# Side-chain changes in a minibinder against an amino acid transporter

The target is an amino acid transporter from Alphaproteobacteria.

Target sequence: MPDDPKTQRWDGPPLGAWKAWTPEQTAARLAGVAAPWCVVGGWALDVWLGRESRVHEDLEIAVPKPFLPQMRAQLAGLDLYSVGDGDVLTLPPYAEPPEDKYQIWVAEGGAWRLDVMAEPGDAATWVFRRDESVTAPRAQLMGLSPTGVPYLKPQGALLYKAAKLRPKDQADFALFAPMLDAAARAWLRAMIDRLYPGHAWLGALAK

Starting binder sequence: GREEKIKKILAFFSFFSDEDLTIIMKQQKPAFLDELSELIDLYNKVESDVNKAYVQKKIDDAVEWYELSVEVYNERMEASQ

Predicted complex (target, then binder):
């Protein structure tokens, strides 16, 4: 029989089995990797802040797709899964991720440790995964914490959250947007205005 | 918890005028419905009891965030009369 398109494939631990590495543990595991990776999502904001503003269930990092082989080599010995659209598919070392999946979840001892997001762009150019016309020099959007953790700067992290505009994303905006310097605020405003005309955050970012 | 969410919502709302906040709430509703739709689809797709229970908790949390936002918004608009 042909495969039922509604049949789920779930090869890995339960969805909620997160015992994520800390950003510092991740930086230690990835020490020396030849890839311009960084912490993204809500953790990126707290790495930039230098303290935890809230509890985080998972840890997300981004890496430009051409560096995915180097990243996977650094994660050798752990269980990797291609994740997306409700599927969790074993990703053996000899296989490429399916073309329609950009997330690789990393498991160790039955626990999820890390969500690795492949993004467009390269070592010099940061490219917004949701709309590749939005680019910036990578150095402009990446920071490095005092403990050696690379992170996406708040204007980049908030741009991703602007696409969702959920109450929890609003809470992050309320805390972090006032802390942006003028250049970061202007950049974020310009990108949101281009991508999402009429967006609710535009007024606050003009101040 | 619930109190923490309310504090974050109040902090966010204090950042906006009444007019801008009304625009925000108009945009937040479809964002919530999209999130809820994705979570319900995921709930229906996952097969194990453990995964269903976890997704149900995510649904409950998303609903709580949205309902509290609406409650705080309505209280603010009533106070602004």
């Amino acid at each position: 029989m042909p495969d039922d398109p509604k049949t789920q494939r779930w090869d890995g631990p339960p969805l909620g089995a997160w015992k994520a590495w800390t950003p510092e543990q991740t930086a230690a595991r990835l020490a020396g990797v030849a890839a311009p990776w960084c912490v993204v999502g809500g953790w990126a904001l707290d790495v930039w802040l230098g303290r935890e503003s809230r509890v985080h269930e998972d840890l997300e990092i981004a890496v430009p797709k051409p560096f995915l082989p180097q990243m996977r080599a650094q994660l050798a010995g752990l269980d990797l899964y291609s994740v997306g659209d409700g599927d969790v598919l074993t990703l053996p070392p000899y296989a490429e991720p399916p073309e329609d999946k950009y997330q690789i979840w990393v498991a160790e001892g039955g626990a999820w440790r890390l969500d690795v997001m492949a993004e467009p762009g390269d070592a010099a150019t940061w490219v917004f995964r949701r709309d590749e016309s939005v680019t910036a020099p990578r150095a402009q959007l990446m920071g490095l914490s005092p403990t050696g953790v690379p992170y996406l700067k708040p204007q980049g992290a908030l741009l991703y959250k602007a696409a969702k505009l959920r109450p929890k994303d609003q809470a992050d905006f309320a805390l972090f947007a006032p802390m942006l310097d003028a250049a970061a605020r202007a950049w974020l405003r310009a990108m949101i205005d281009r991508l999402y005309p009429g967006h609710a955050w535009l007024g606050a970012l003009a101040k | 918890g619930r109190e923490e969410k309310i504090k974050k919502i109040l902090a966010f709302f204090s950042f906006f005028s009444d007019e801008d906040l009304t625009i925000i709430m108009k945009q937040q509703k479809p964002a919530f419905l999209d999130e809820l739709s994705e979570l319900i689809d995921l709930y229906n797709k996952v097969e194990s009891d453990v995964n269903k229970a976890y997704v149900q908790k995510k649904i409950d949390d998303a609903v709580e965030w949205y309902e509290l936002s609406v409650e705080v918004y309505n209280e603010r608009m009533e106070a602004s009369q």

All structures and binding outcomes here are computed predictions, and none comes from an experiment.

## Y54M

Y54, on the binder's third helix, rests against target L15 and G16 and hydrogen-bonds to target E57. When Y54M is introduced, the predicted complex is weaker. Methionine still reaches L15 and G16 but has no hydroxyl to offer E57, so the lost polar contact is the likely cost. The starting design remains the parent, the sequence on which the next mutant is built.

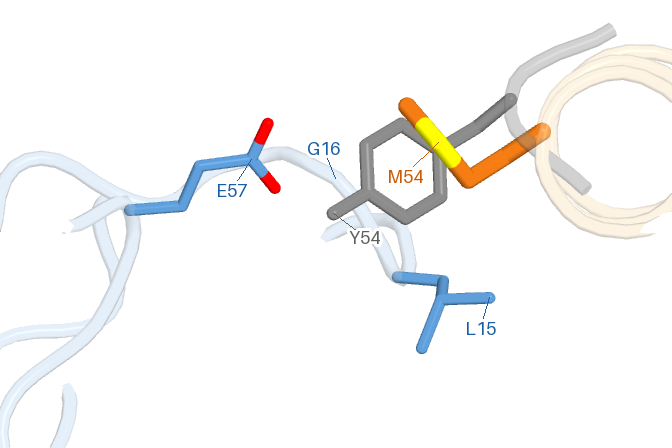
Y54M beside target L15, G16 and E57, with the old side chain gray, the new one orange and target residues blue. Dashes in these pictures mark polar contacts in a single prediction; the text counts only contacts that most of the models share.

## W65V

Farther along the third helix, W65 lies against target P167. The binder bearing W65V is predicted to stick about as well as the parent. Valine also touches P167, which suggests that this contact does not need a large aromatic ring. The parent keeps W65.

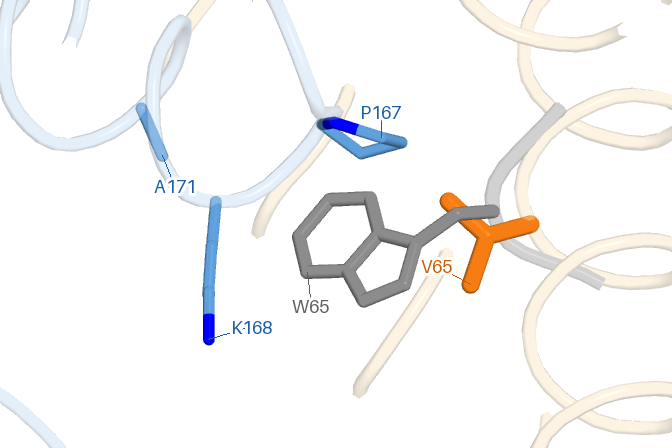
W65V with target P167, K168 and A171.

## N51H

N51, also on the third helix, touches target W10 and hydrogen-bonds to the backbone of target L15. In the N51H mutant, modelled recognition of the target is far poorer. Histidine keeps both interactions and adds contact with target P14 and L15, while binder V50 loses P14. The larger ring may displace its neighbour, so extra contacts need not mean a better fit. N51 stays.

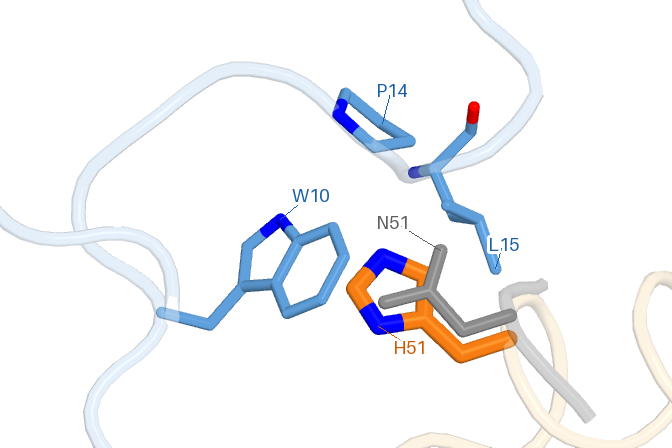
N51H with target W10, P14 and L15.

## N51I

Isoleucine now replaces the same asparagine beside target W10 and L15. N51I makes for a far worse binder in the prediction. The mutant cannot be placed reliably on the target, so its contacts are unknown. A branched hydrocarbon side chain cannot form the hydrogen bond to L15, which may contribute. The change is dropped.

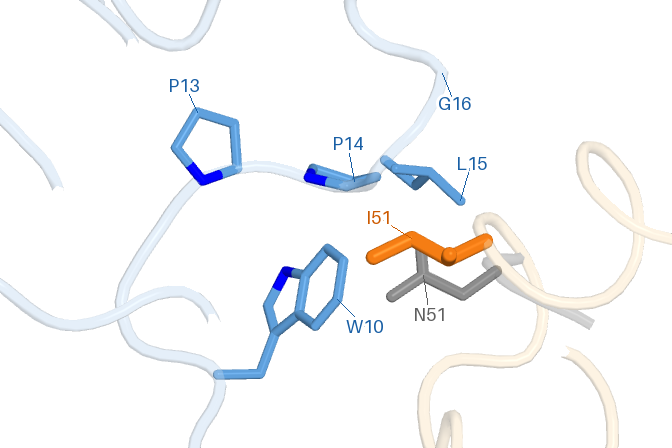
N51I overlaid on the parent's pose, near target W10, P14 and L15.

## I24L

On the binder's second helix, I24 contacts target A200. With I24L in place, the computed complex is tighter. Leucine retains A200 and reaches target Q170. Elsewhere, binder F16 gains target W201, and binder K45 loses target Q8. Moving the side-chain branch one carbon outward probably lets the same nonpolar volume fit better. This mutant becomes the parent.

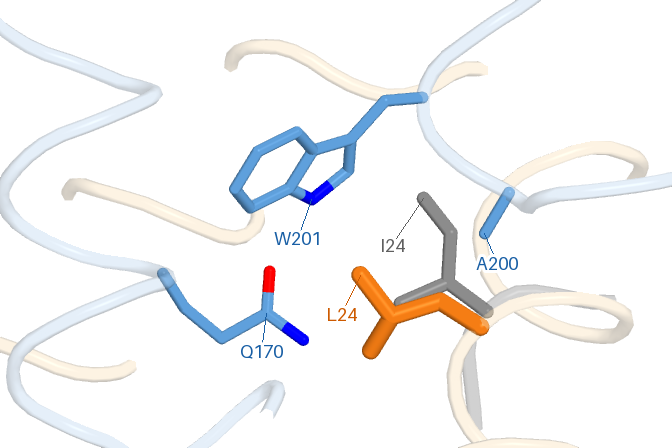
I24L with target Q170, A200 and W201.

## Q27L

Q27, a turn along the second helix, hydrogen-bonds to the target backbone at G198 and A200 and leans on H199 and A200. The binder bearing Q27L is expected to hold the target less well than the parent. Leucine preserves the contact with H199 and A200 but loses the hydrogen bonds, suggesting that the amide is what suits this target loop. Q27 is retained.

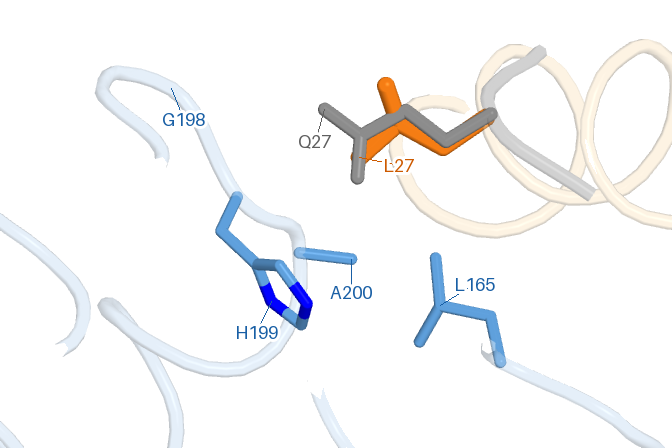
Q27L with target G198, H199 and A200.

## F15L

F15 sits on the binder's first helix and, in this parent, touches target A174. In the F15L mutant, predicted recognition is essentially intact. Leucine meets target F173 and A174, and its backbone hydrogen-bonds to target K207. F173 also gains contact with binder F12 while losing binder F16. These shifts may balance out, and the change is not kept.

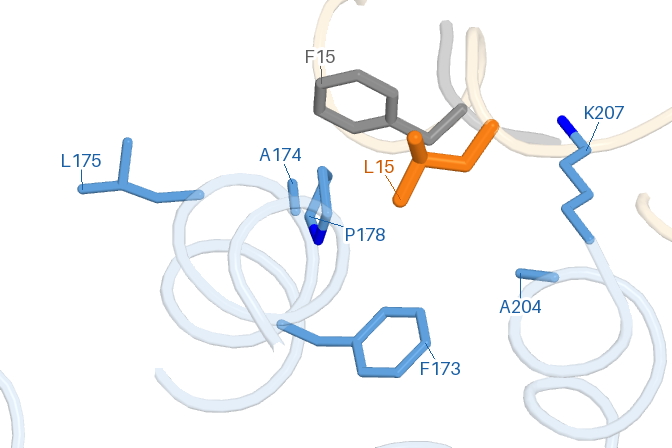
F15L with target F173, A174 and K207.

## F15I and F16E

This mutant alters both F15, next to target A174, and the binder loop residue F16, which lies against target F173 and W201. Together, F15I and F16E make for a binder of about the same predicted strength. I15 keeps A174, whereas E16 only grazes target F173 and A204. The contacts do not explain why losing the ring at 16 costs so little, and the pairing hides each change's own effect. Neither is carried forward.

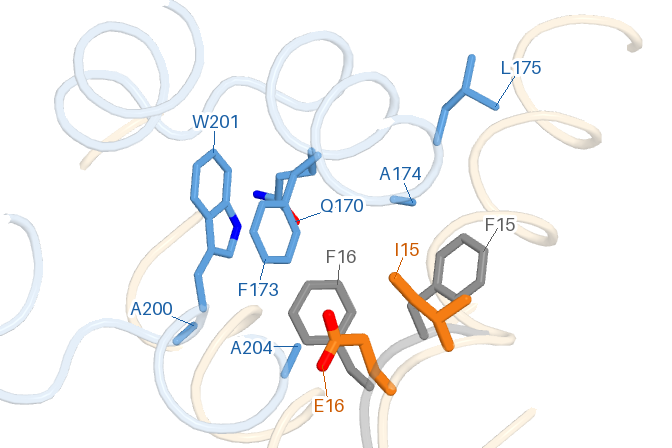
F15I and F16E with target F173, A174, W201 and A204.

## N51D

Binder N51, with its contact to target W10 and hydrogen bond to target L15, becomes aspartate. When N51D is introduced, the modelled complex is about as tight as before. Aspartate keeps the bond to the L15 backbone and rests on L15 in place of W10. It probably works because it closely matches asparagine in size and shape and can still accept a hydrogen bond. The parent is unchanged.

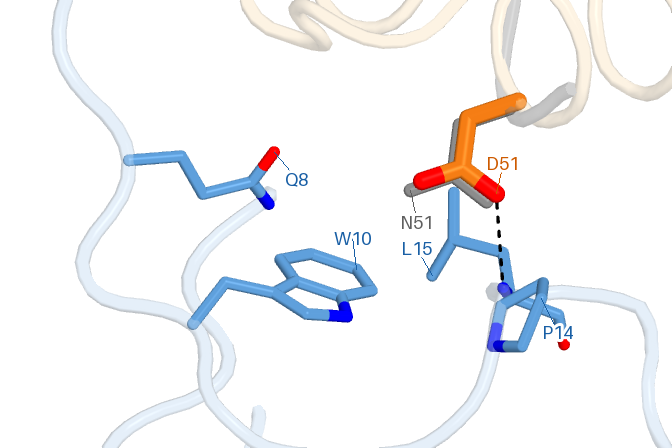
N51D with target W10, P14 and L15.

## N51Q

Glutamine lengthens binder N51 by one carbon, retaining the amide that in the parent sits by target W10 and L15. The binder bearing N51Q is predicted to stick far worse than the parent. Q51 touches target W10 and P14 but misses the hydrogen bond, and binder V50 again loses P14. The amide apparently helps only at the right reach, so N51 stays.

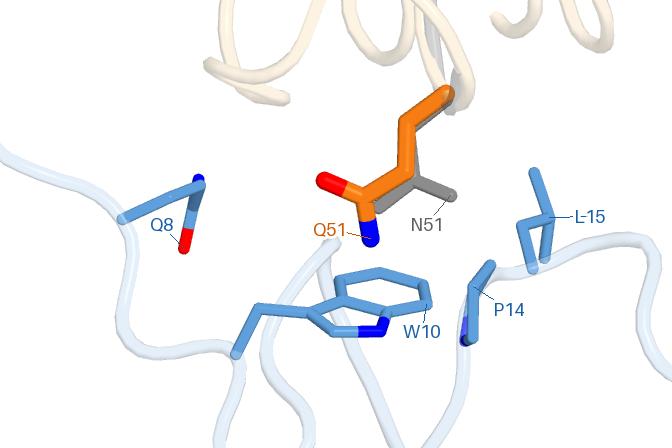
N51Q with target W10, P14 and L15.

## Q28Y

In the current parent, Q28 on the second helix only brushes target L165 and Q170. In the Q28Y mutant, computed recognition is better. Tyrosine settles against target P167, although binder Q27 no longer leans on target A200 and binder E38 loses a salt bridge to target K164. Aromatic rings often pair well with proline, and that gain plausibly outweighs the losses. Q28Y joins I24L in the parent.

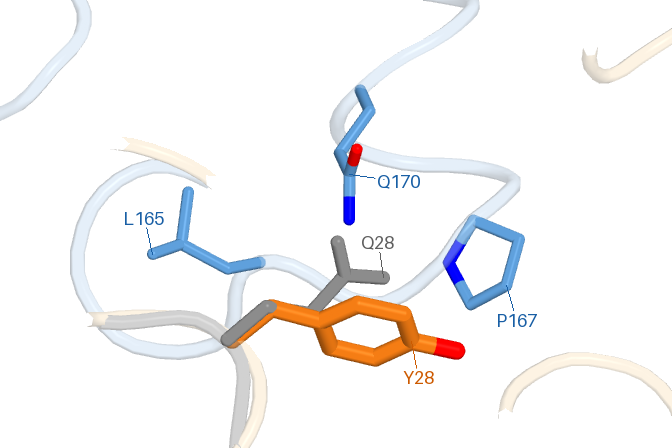
Q28Y with target L165, P167 and Q170.

## N51Y

Tyrosine next replaces binder N51, which still touches target W10 and bonds to the target L15 backbone. Against the target, N51Y makes for a far worse predicted binder. The ring contacts L15 without the hydrogen bond, and binder V50 loses target P14, though binder Q27 regains its contact with target A200. As with histidine and glutamine, the site seems to accommodate a larger residue poorly. The change is discarded.

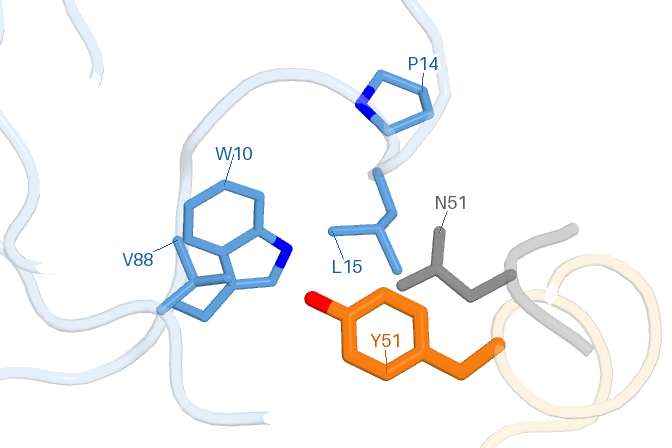
N51Y with target W10, P14, L15 and V88.

## F15S

In this parent, binder F15 spreads across target F173, A174, P178 and A204. When F15S is introduced, predicted binding is little different. Serine makes only a glancing contact with A174, so the ring appears to contribute less than its broad footprint suggests. The parent stays as it is.

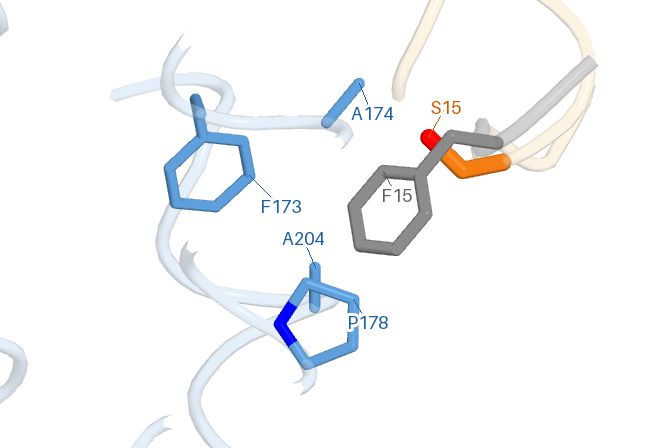
F15S with target F173, A174, P178 and A204.

## F12I and F15V

Two first-helix residues change together: F12, which contacts target P167, Q170 and A171, and F15, which covers target F173, A174, P178 and A204. The binder bearing F12I and F15V is predicted to stick better than the parent. I12 keeps Q170 and A171, V15 keeps A174, and binder K45 now lies near the similarly charged target R9. Compact nonpolar side chains may sit more easily against this helical patch, but neither change can be credited alone. Both enter the parent.

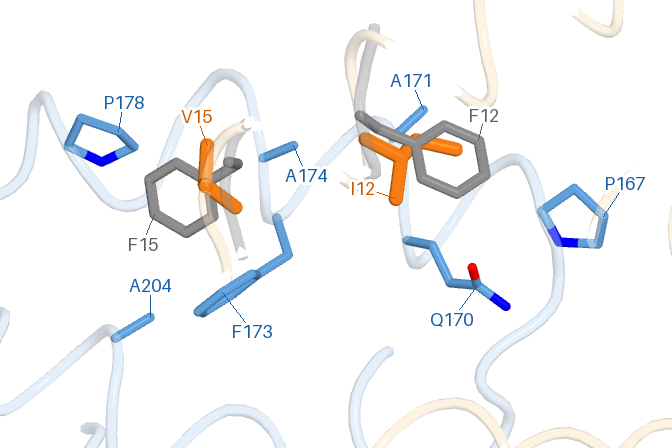
F12I and F15V with target P167, Q170, A171, F173 and A174.

## K45E

K45, on the second helix, forms a salt bridge with target D87, hydrogen-bonds to the target D85 backbone, touches target G86 and sits near target R9. In the K45E mutant, modelled recognition is about the same. Glutamate only skims R9, D85 and G86. Relief from repulsion by R9 may offset the lost bonds, or the position may simply matter little. K45 remains.

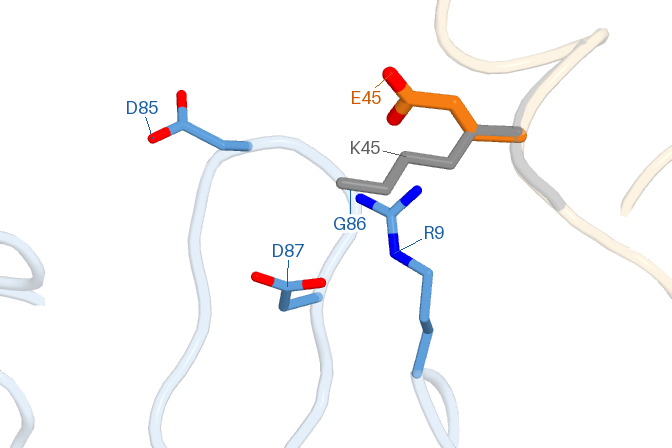
K45E with target R9, D85, G86 and D87.

## F16I

Binder F16, in the loop against target F173 and W201, now changes by itself. F16I makes for a worse binder in the calculation. Isoleucine touches target Q170 instead. Binder I12 gains target P167 and binder K45 moves clear of target R9, but binder V15 and E35 no longer rest on target A174 and R166, respectively. Since the earlier mutant containing F16E tolerated losing the ring, this wider rearrangement may be the cause. The parent keeps F16.

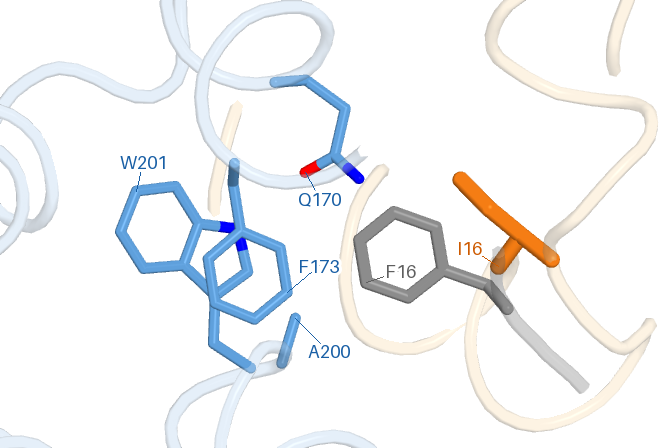
F16I with target Q170, F173 and W201.

## V46L and Y54R

V46, in a binder loop, lightly touches target W10, while binder Y54 contacts target L15 and G16 and hydrogen-bonds to target E57. When V46L and Y54R are introduced, the complex is expected to be about as tight as the parent's. L46 lies against W10 and L15, and R54 keeps L15 and G16 while forming a salt bridge with E57. Binder K45 loses target G86 and D87 and moves away from target R9. Arginine may supply the polar contact that methionine lacked, although L46 could be masking a cost. Neither change is kept.

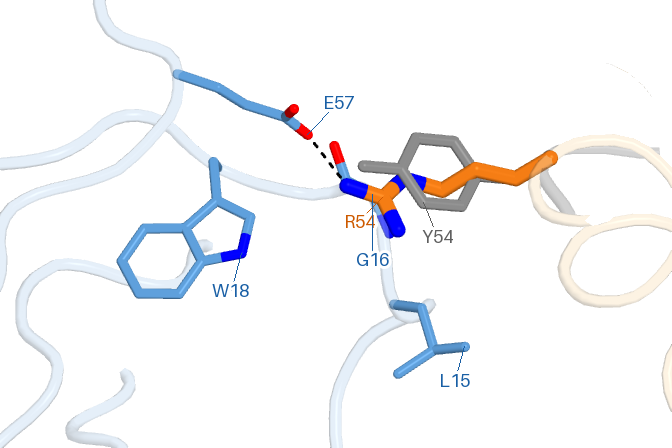
Y54R with target L15, G16, W18 and E57.

## K45Q

Glutamine removes the charge from binder K45, which engages target D85, G86 and D87 close to target R9. The binder bearing K45Q is predicted to hold on about as well as the parent. Q45 makes only faint contact with D85 and G86. Positive, negative and neutral residues all fare alike here, suggesting that lysine's interactions bring little net benefit. The change is not adopted.

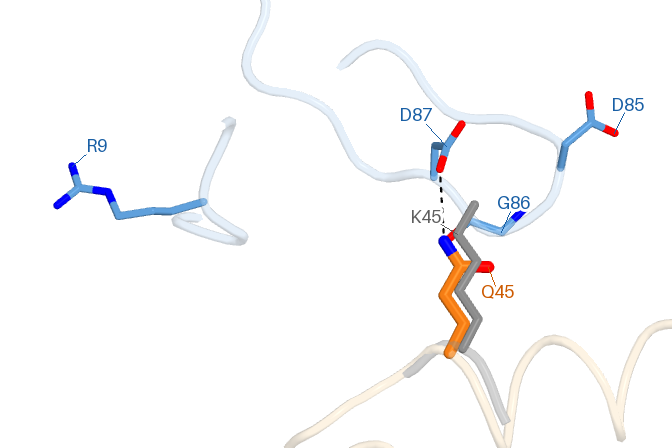
K45Q with target R9, D85, G86 and D87.

## The resulting design

The best design overall carries F12I, F15V, I24L and Q28Y. It is predicted to bind far better than the starting design, and its interface is modelled with confidence.

Final binder sequence: GREEKIKKILAIFSVFSDEDLTILMKQYKPAFLDELSELIDLYNKVESDVNKAYVQKKIDDAVEWYELSVEVYNERMEASQ

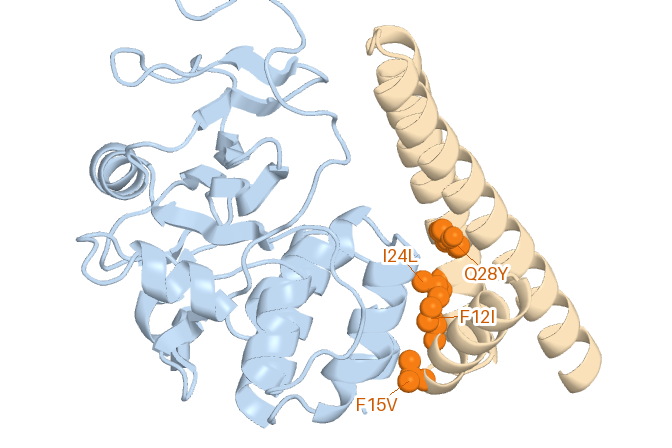
The final complex, with the target pale blue, the binder pale orange and the side chains that differ from the start as orange spheres.

## What this target wants from a binder

The predictions favor precisely placed polar groups against the target's loops. Binder position 51 is the most demanding of those tested, preferring a short asparagine or aspartate bonded to the target L15 backbone. Histidine, isoleucine, glutamine and tyrosine are best avoided there. Binder position 27 favors glutamine, bonded to the target backbone at G198 and A200, and position 54 seems to need a polar tip for target E57. The nonpolar replacement tried at each weakens predicted binding.

Around the target's helical patch, the predictions favor well-fitted nonpolar surfaces: binder L24 by target L165 and A200, binder Y28 on target P167, and the binder pair I12 and V15 against target Q170, A171 and A174. At binder position 16, phenylalanine against target F173 and W201 is preferred to isoleucine, although a paired change containing glutamate is tolerated.

Binder positions 15, 45 and 65 are more forgiving. Neither a large ring at 15 or 65 nor a salt bridge at 45 appears necessary for predicted binding.